The target is 8-oxo-dGTP diphosphatase from Vibrionales.

Target sequence: MKNVVQIVFVSGHQLLLAYRQNTEAFDQHWGFPSGRIEDGESPINAAEREALEETSVTPRALSLMVELDDPSLPICHYFYLCTDWIGQIENAEPHLCGELRWFNVNELPEKCTPITYLVVPEIKAALHHHQQLT

Starting minibinder sequence: MKSNYEEEALGYALALASLFNDKGAEEVKFLDPENLKFRITFKNGETAEIEFPVPDPDWLRRNFKKIYKEAKELFEYIKKELLGDEEANQ

Predicted starting complex, target first:
Amino acid sequence: MKNVVQIVFVSGHQLLLAYRQNTEAFDQHWGFPSGRIEDGESPINAAEREALEETSVTPRALSLMVELDDPSLPICHYFYLCTDWIGQIENAEPHLCGELRWFNVNELPEKCTPITYLVVPEIKAALHHHQQLT
Amino acid sequence: MKSNYEEEALGYALALASLFNDKGAEEVKFLDPENLKFRITFKNGETAEIEFPVPDPDWLRRNFKKIYKEAKELFEYIKKELLGDEEANQ
Repeated sequence: MKNVVQIVFVSGHQLLLAYRQNTEAFDQHWGFPSGRIEDGESPINAAEREALEETSVTPRALSLMVELDDPSLPICHYFYLCTDWIGQIENAEPHLCGELRWFNVNELPEKCTPITYLVVPEIKAALHHHQQLT
Repeated sequence: MKSNYEEEALGYALALASLFNDKGAEEVKFLDPENLKFRITFKNGETAEIEFPVPDPDWLRRNFKKIYKEAKELFEYIKKELLGDEEANQ
């Protein structure tokens, strides 16, 4: 069983997606910044590390939103909600990511990875709850 | 203003369309996303329609992993039938 972190950066109702390139699966598809959890690494530490490696920022507010099994592969996806960070988001892996772009949660692009579409209901629930907190 | 089921069904339909695109579909058109009905265009210009029964939203949620696997297998079967064994040197 492979374990992957997915980082859901949020600004208002917008989500940060990465355009995948030079990948074996779902090449030329949009997906969240993500990466494998290393041996002996906690999921939250992996999320912090992958956020820095892929987007150049250090998360300040990071919480596990949901764990979803991949629809096909023996992979568990750990989705972390990130609502605050230090630094400016910049594409730090240009050979594997063609672009980082903000999308409204209700207007995601065509050709996202399957797991990206499958997590949307959980993201919308998390965003609704977060925005109701004072 | 869409219902919660309509939005959720679109997400499942988009997930399957991405699967078909990754497996070689040239175009995937939604005929009825709520009932997972698609028209797929292959690289040789031929088309096929694929549909998966969806009796209700709770069933879809519980069974989507199975539907995804079946969709992958059906797509590969149809692709082989439409493209033939020309690559396999008949």

All structures and binding effects described here are computed predictions, and none has been measured.

The first variant is Y68H, in the binder's second helix, where tyrosine rests against target residues P71, S72 and P114. It comes out far behind the starting design in the prediction, so tyrosine stays. The binder can no longer be placed reliably on the target. Aromatic rings often stack well on proline, and the smaller, more polar histidine probably covers this patch poorly.

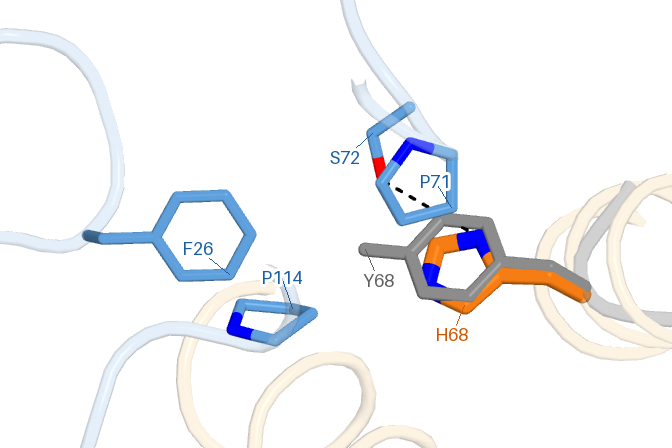
Y68H is shown with the old side chain in gray, the new one in orange, and target residues F26, P71, S72 and P114 in blue. Dashes in these pictures mark polar contacts in a single prediction; the text follows the consensus of the predictions, so the two can differ.

L14R replaces a leucine in the binder's first helix that lies against target Y117. The calculation strongly favors it, making this variant the current lead. Arginine still touches Y117 and adds hydrogen bonds to the target backbone at L108 and P109. Its long stem likely preserves the nonpolar contact while its tip reaches exposed carbonyl oxygens.

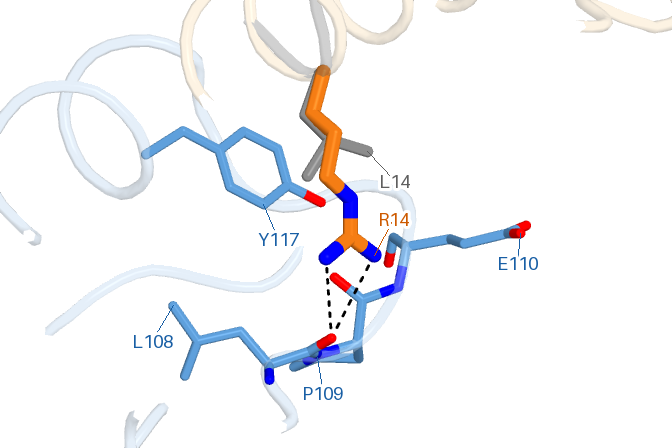
L14R is shown with target L108, P109, E110 and Y117.

Farther along that helix, D22N alters an aspartate that contacts target F26 and hydrogen-bonds to its backbone. This variant is strongly disfavored by the calculation and is dropped. Asparagine keeps those interactions, and binder S18 even gains contact with target Y117. The contacts do not explain the loss, though the missing negative charge may matter.

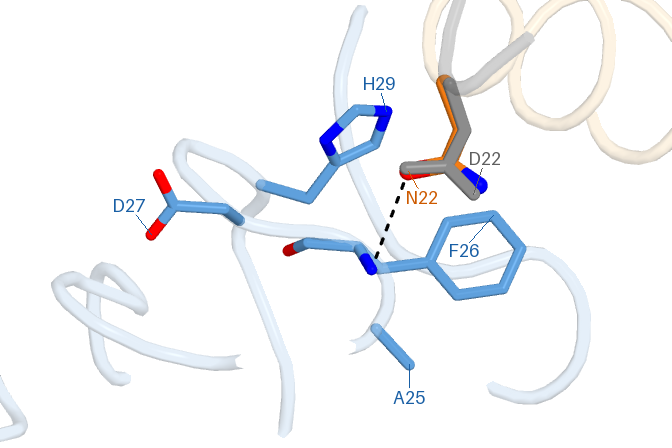
D22N appears beside target A25, F26, D27 and H29.

S18L changes a first-helix serine that touches target P114 and hydrogen-bonds to the backbone of target C112. The prediction puts it far behind the current lead, and no dependable bound arrangement emerges. Leucine lacks the hydroxyl and is probably too bulky for this spot.

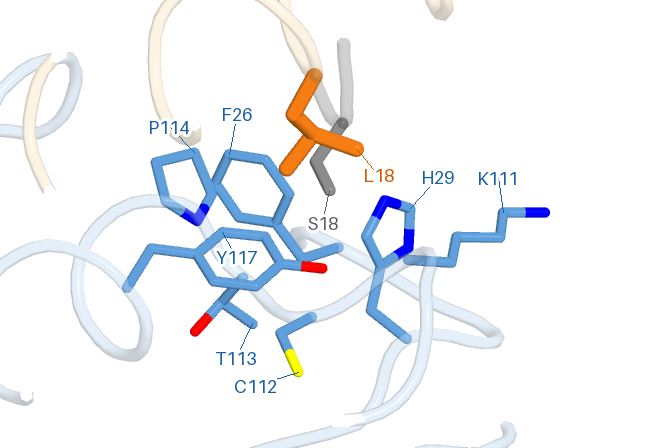
S18L is shown among target residues including H29, C112, P114 and Y117.

D22Q returns to the aspartate that meets target F26 and its backbone. The calculation heavily disfavors the replacement, leaving the binder's placement uncertain. Glutamine, like asparagine, is neutral, and it is also longer, which suggests that this site prefers a short, charged side chain.

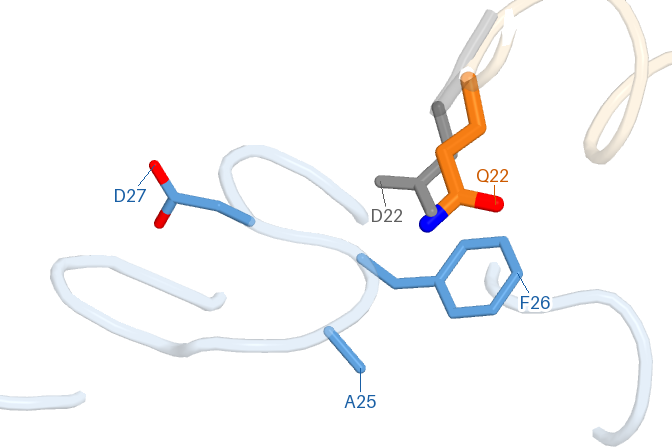
D22Q appears with target A25, F26 and D27.

G11Q adds a side chain to the first helix where glycine only grazes target Y117. It comes out about level in the prediction and is not kept. Glutamine settles against target Y117 and V120, but this extra contact apparently offers little net benefit.

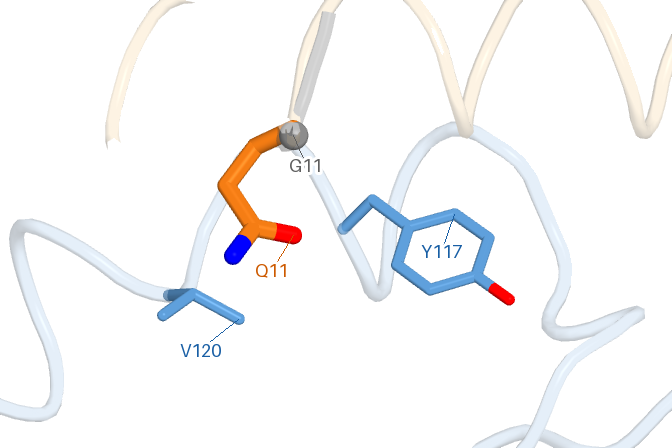
G11Q is shown with target Y117 and V120.

P55E replaces a proline in a binder loop that makes no lasting contact with the target. The calculation disfavors it, so proline remains. Glutamate does not engage the target either, leaving the result unexplained by contacts. Proline's rigidity may help hold the loop in shape.

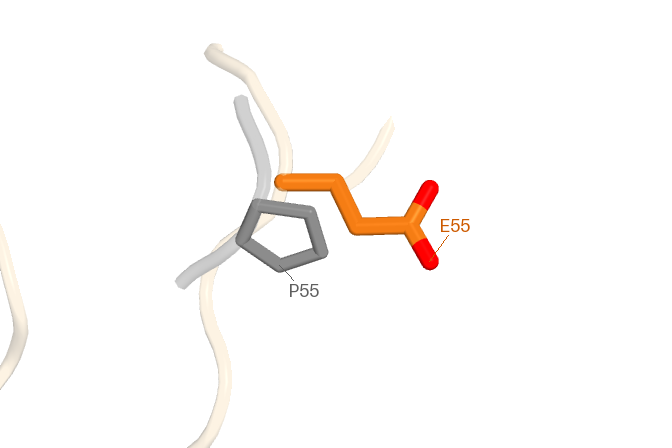
P55E is shown with no target residue near enough to draw.

E46K reverses a charge on the binder's third strand, where glutamate has no regular target partner. This variant comes out ahead in the prediction, and the current lead becomes L14R+E46K. Lysine has no such partner either, so direct contacts cannot account for the gain. A longer-range electrostatic effect is one possibility.

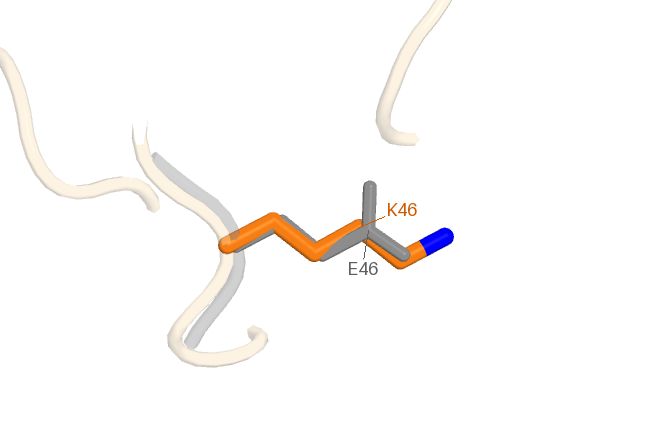
E46K appears with no target residue in drawing range.

Y68Q revisits the tyrosine lying across target P71, S72 and P114. It falls far behind in the prediction. Glutamine touches P71 and S72 and hydrogen-bonds to the P71 backbone, but misses P114. Binder K65 also trades its contact with P71 for a salt bridge to target D69. As with histidine, the likely lesson is that a smaller polar group cannot stand in for a broad ring spanning both prolines.

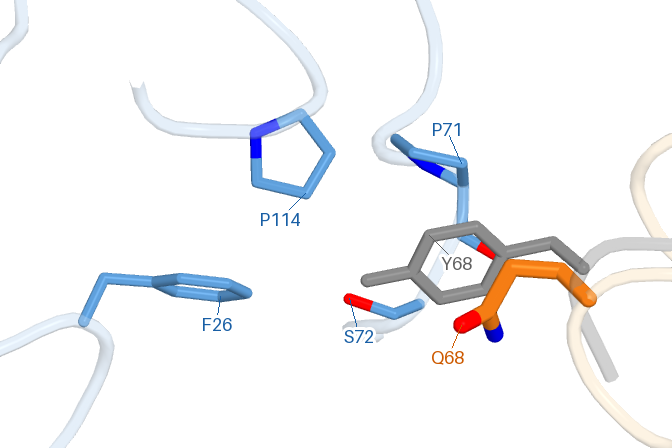
Y68Q is shown with target F26, P71, S72 and P114.

S18T adds a methyl group to the serine that meets target P114 and the C112 backbone. The calculation strongly disfavors it. Threonine retains those contacts, touches target Y117 and hydrogen-bonds to target H29, but binder D22 loses its hydrogen bond to the target's F26 backbone. Together with the leucine result, this suggests that extra bulk here disturbs the surrounding fit.

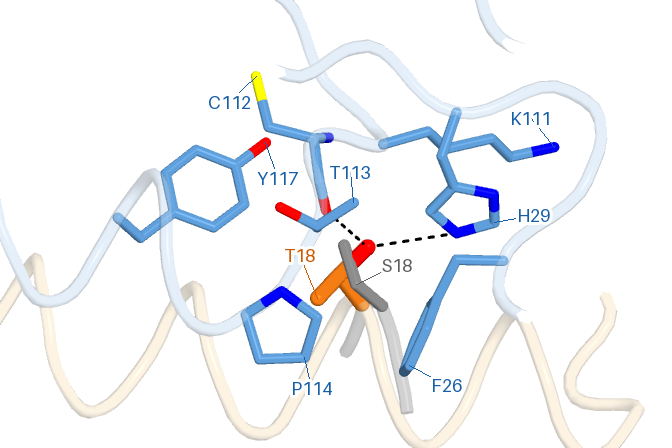
S18T appears among target residues including F26, H29, C112, P114 and Y117.

In the second helix, K65R replaces a lysine that leans on target P71. The prediction is essentially unchanged, and lysine stays. Arginine keeps that contact and adds a hydrogen bond to the backbone of target D70, which may do little more than replace a bond to water.

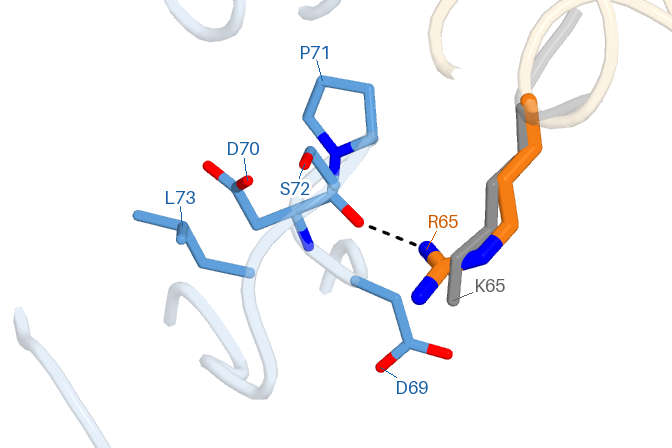
K65R is shown with target D69, D70, P71, S72 and L73.

L83F changes a leucine late in the second helix that has no consistent contact with the target. The calculation is indifferent, so the current lead stands. Phenylalanine also stays out of the interface, which probably explains why its larger ring matters so little.

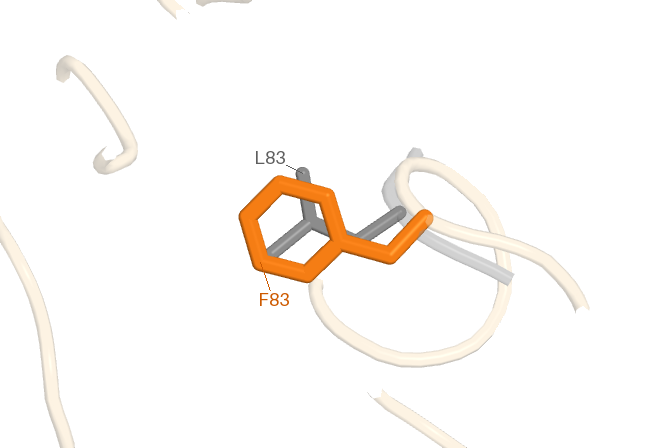
L83F is shown without target residues, as none lies close enough.

N21Y replaces a first-helix asparagine that sits against target K111. It is favored by the calculation and joins L14R+E46K in the current lead. Tyrosine also rests on K111, while binder S18 gains a backbone hydrogen bond to target H29. The ring may cover lysine's hydrocarbon stem better and subtly adjust how the helix sits.

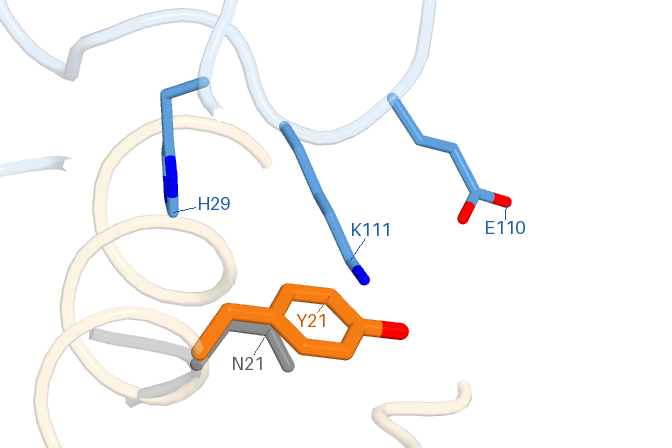
N21Y appears beside target H29, E110 and K111.

F64L replaces a second-helix phenylalanine that contacts target L118. The variant comes out behind in the prediction and is set aside. Leucine touches target L118 and P71, and binder A15 gains contact with target Y117, but binder Y68 loses target S72 and P114. Phenylalanine may therefore help position that neighboring tyrosine.

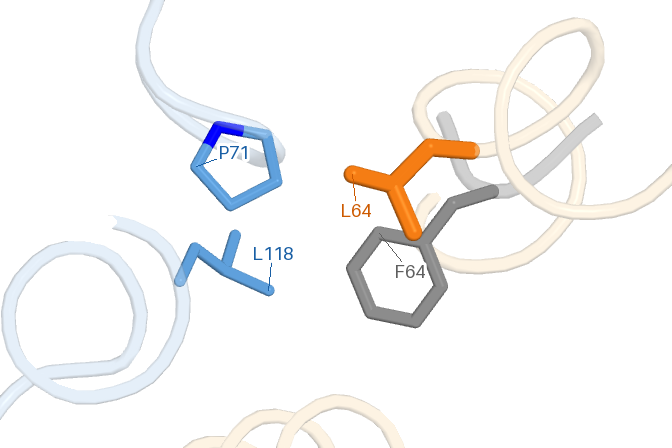
F64L is shown with target P71 and L118.

K65R is now tried with N21Y in place, again replacing the lysine against target P71. It comes out roughly even with the current lead in the prediction and is not carried forward. Arginine again touches P71 and bonds to the target's D70 backbone, suggesting that either long, positive side chain serves here.

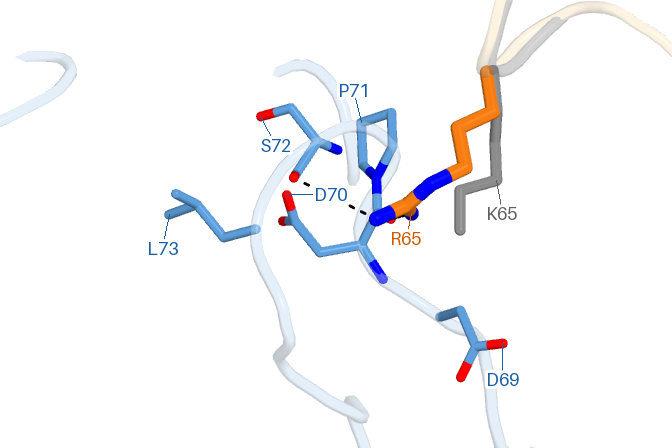
K65R appears with target residues D69 through L73.

R14M replaces the arginine that lies along target Y117 and bonds to the backbone of target L108 and P109. The calculation disfavors this variant. Methionine touches target Y117 and E110 but makes neither hydrogen bond, supporting the idea that arginine's polar tip supplies its advantage.

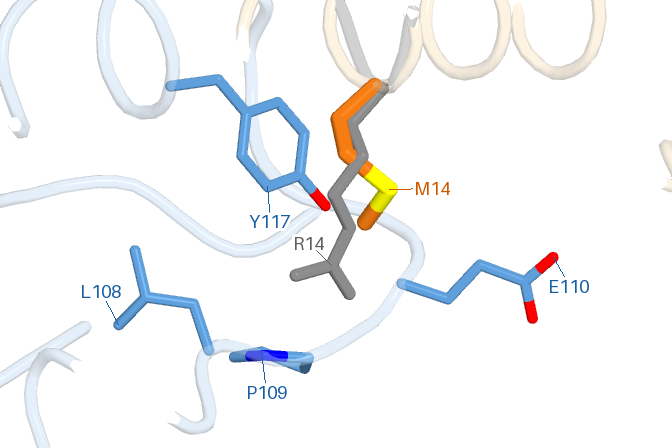
R14M is shown with target L108, P109, E110 and Y117.

Y21D puts an acid in place of the tyrosine resting on target K111. In the prediction it trails the current lead. Aspartate contacts target K111 and H29, forming a salt bridge with the former and a hydrogen bond with the latter. However, binder R14 loses its bond to target P109, and binder S18 its backbone bond to H29. Those losses plausibly outweigh the local gains.

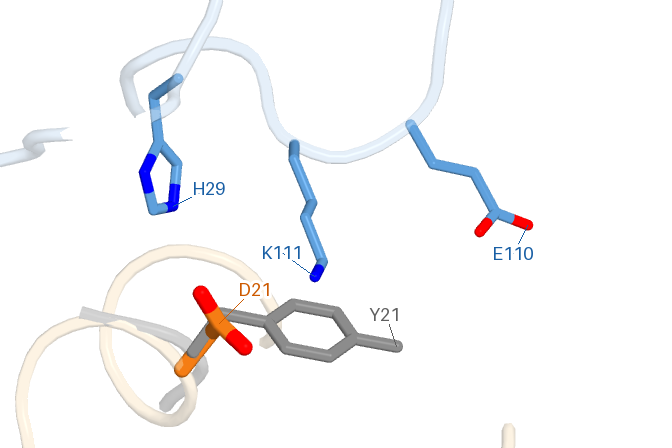
Y21D appears with target H29, E110 and K111.

R14I substitutes a branched side chain for the arginine that engages target Y117 and the L108 and P109 backbone. It comes out far behind in the prediction, with no trustworthy placement on the target. Isoleucine cannot supply arginine's hydrogen bonds, and branching next to the backbone may suit this helix less well than methionine's flexible chain.

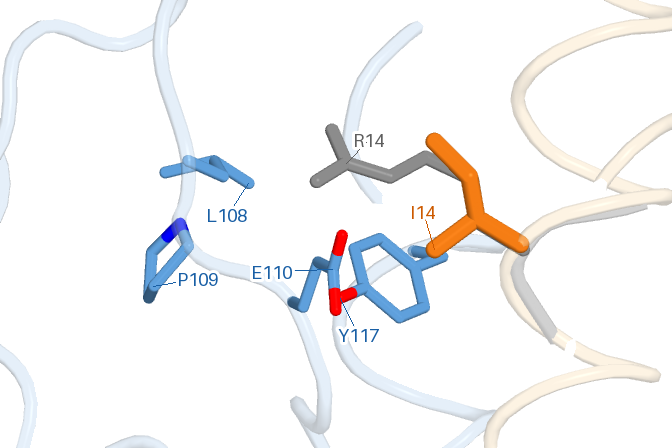
R14I is laid onto the earlier design's pose, beside target L108, P109, E110 and Y117.

The best design overall is L14R+E46K+N21Y, which comes out far ahead of the start in the prediction and has a confidently modelled interface.

Final sequence: MKSNYEEEALGYARALASLFYDKGAEEVKFLDPENLKFRITFKNGKTAEIEFPVPDPDWLRRNFKKIYKEAKELFEYIKKELLGDEEANQ

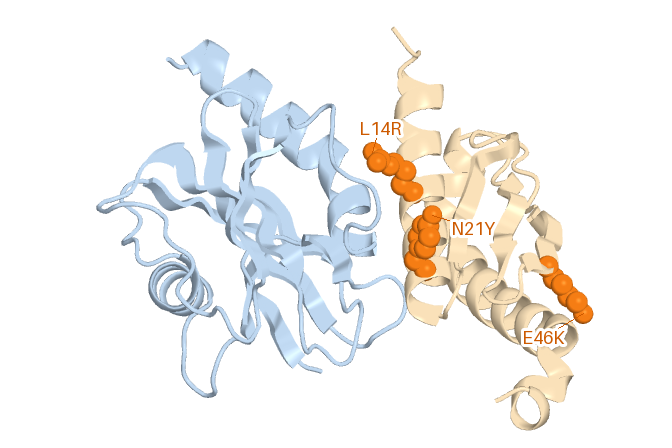
The whole final complex shows the target in pale blue, the binder in pale orange, and side chains that differ from the start as orange spheres.

Against this target, the predictions favor an interface carried by two binder helices. On the first, they favor arginine at 14 to lie along target Y117 and reach the L108 and P109 backbone, and a small serine at 18 against the target's C112 backbone. They also favor tyrosine at 21 on target K111 and a short, negative aspartate at 22 beside target F26. On the second, they favor large aromatic rings, with F64 on target L118 and Y68 across target P71 and P114, while position 65 accepts lysine or arginine. Binder E7 pairs with target K124, and binder Y12 and A15 touch target L118, but no variant tests them. Away from the interface, binder K46 and P55 are preferred for reasons the contacts do not reveal.

The calculations argue against extra bulk at binder position 18, neutral amides at 22, purely nonpolar side chains at 14, and smaller residues at 21, 64 or 68. An added hydrogen bond or salt bridge does not by itself improve predicted binding, so each replacement is best judged by what happens to the surrounding contacts as well.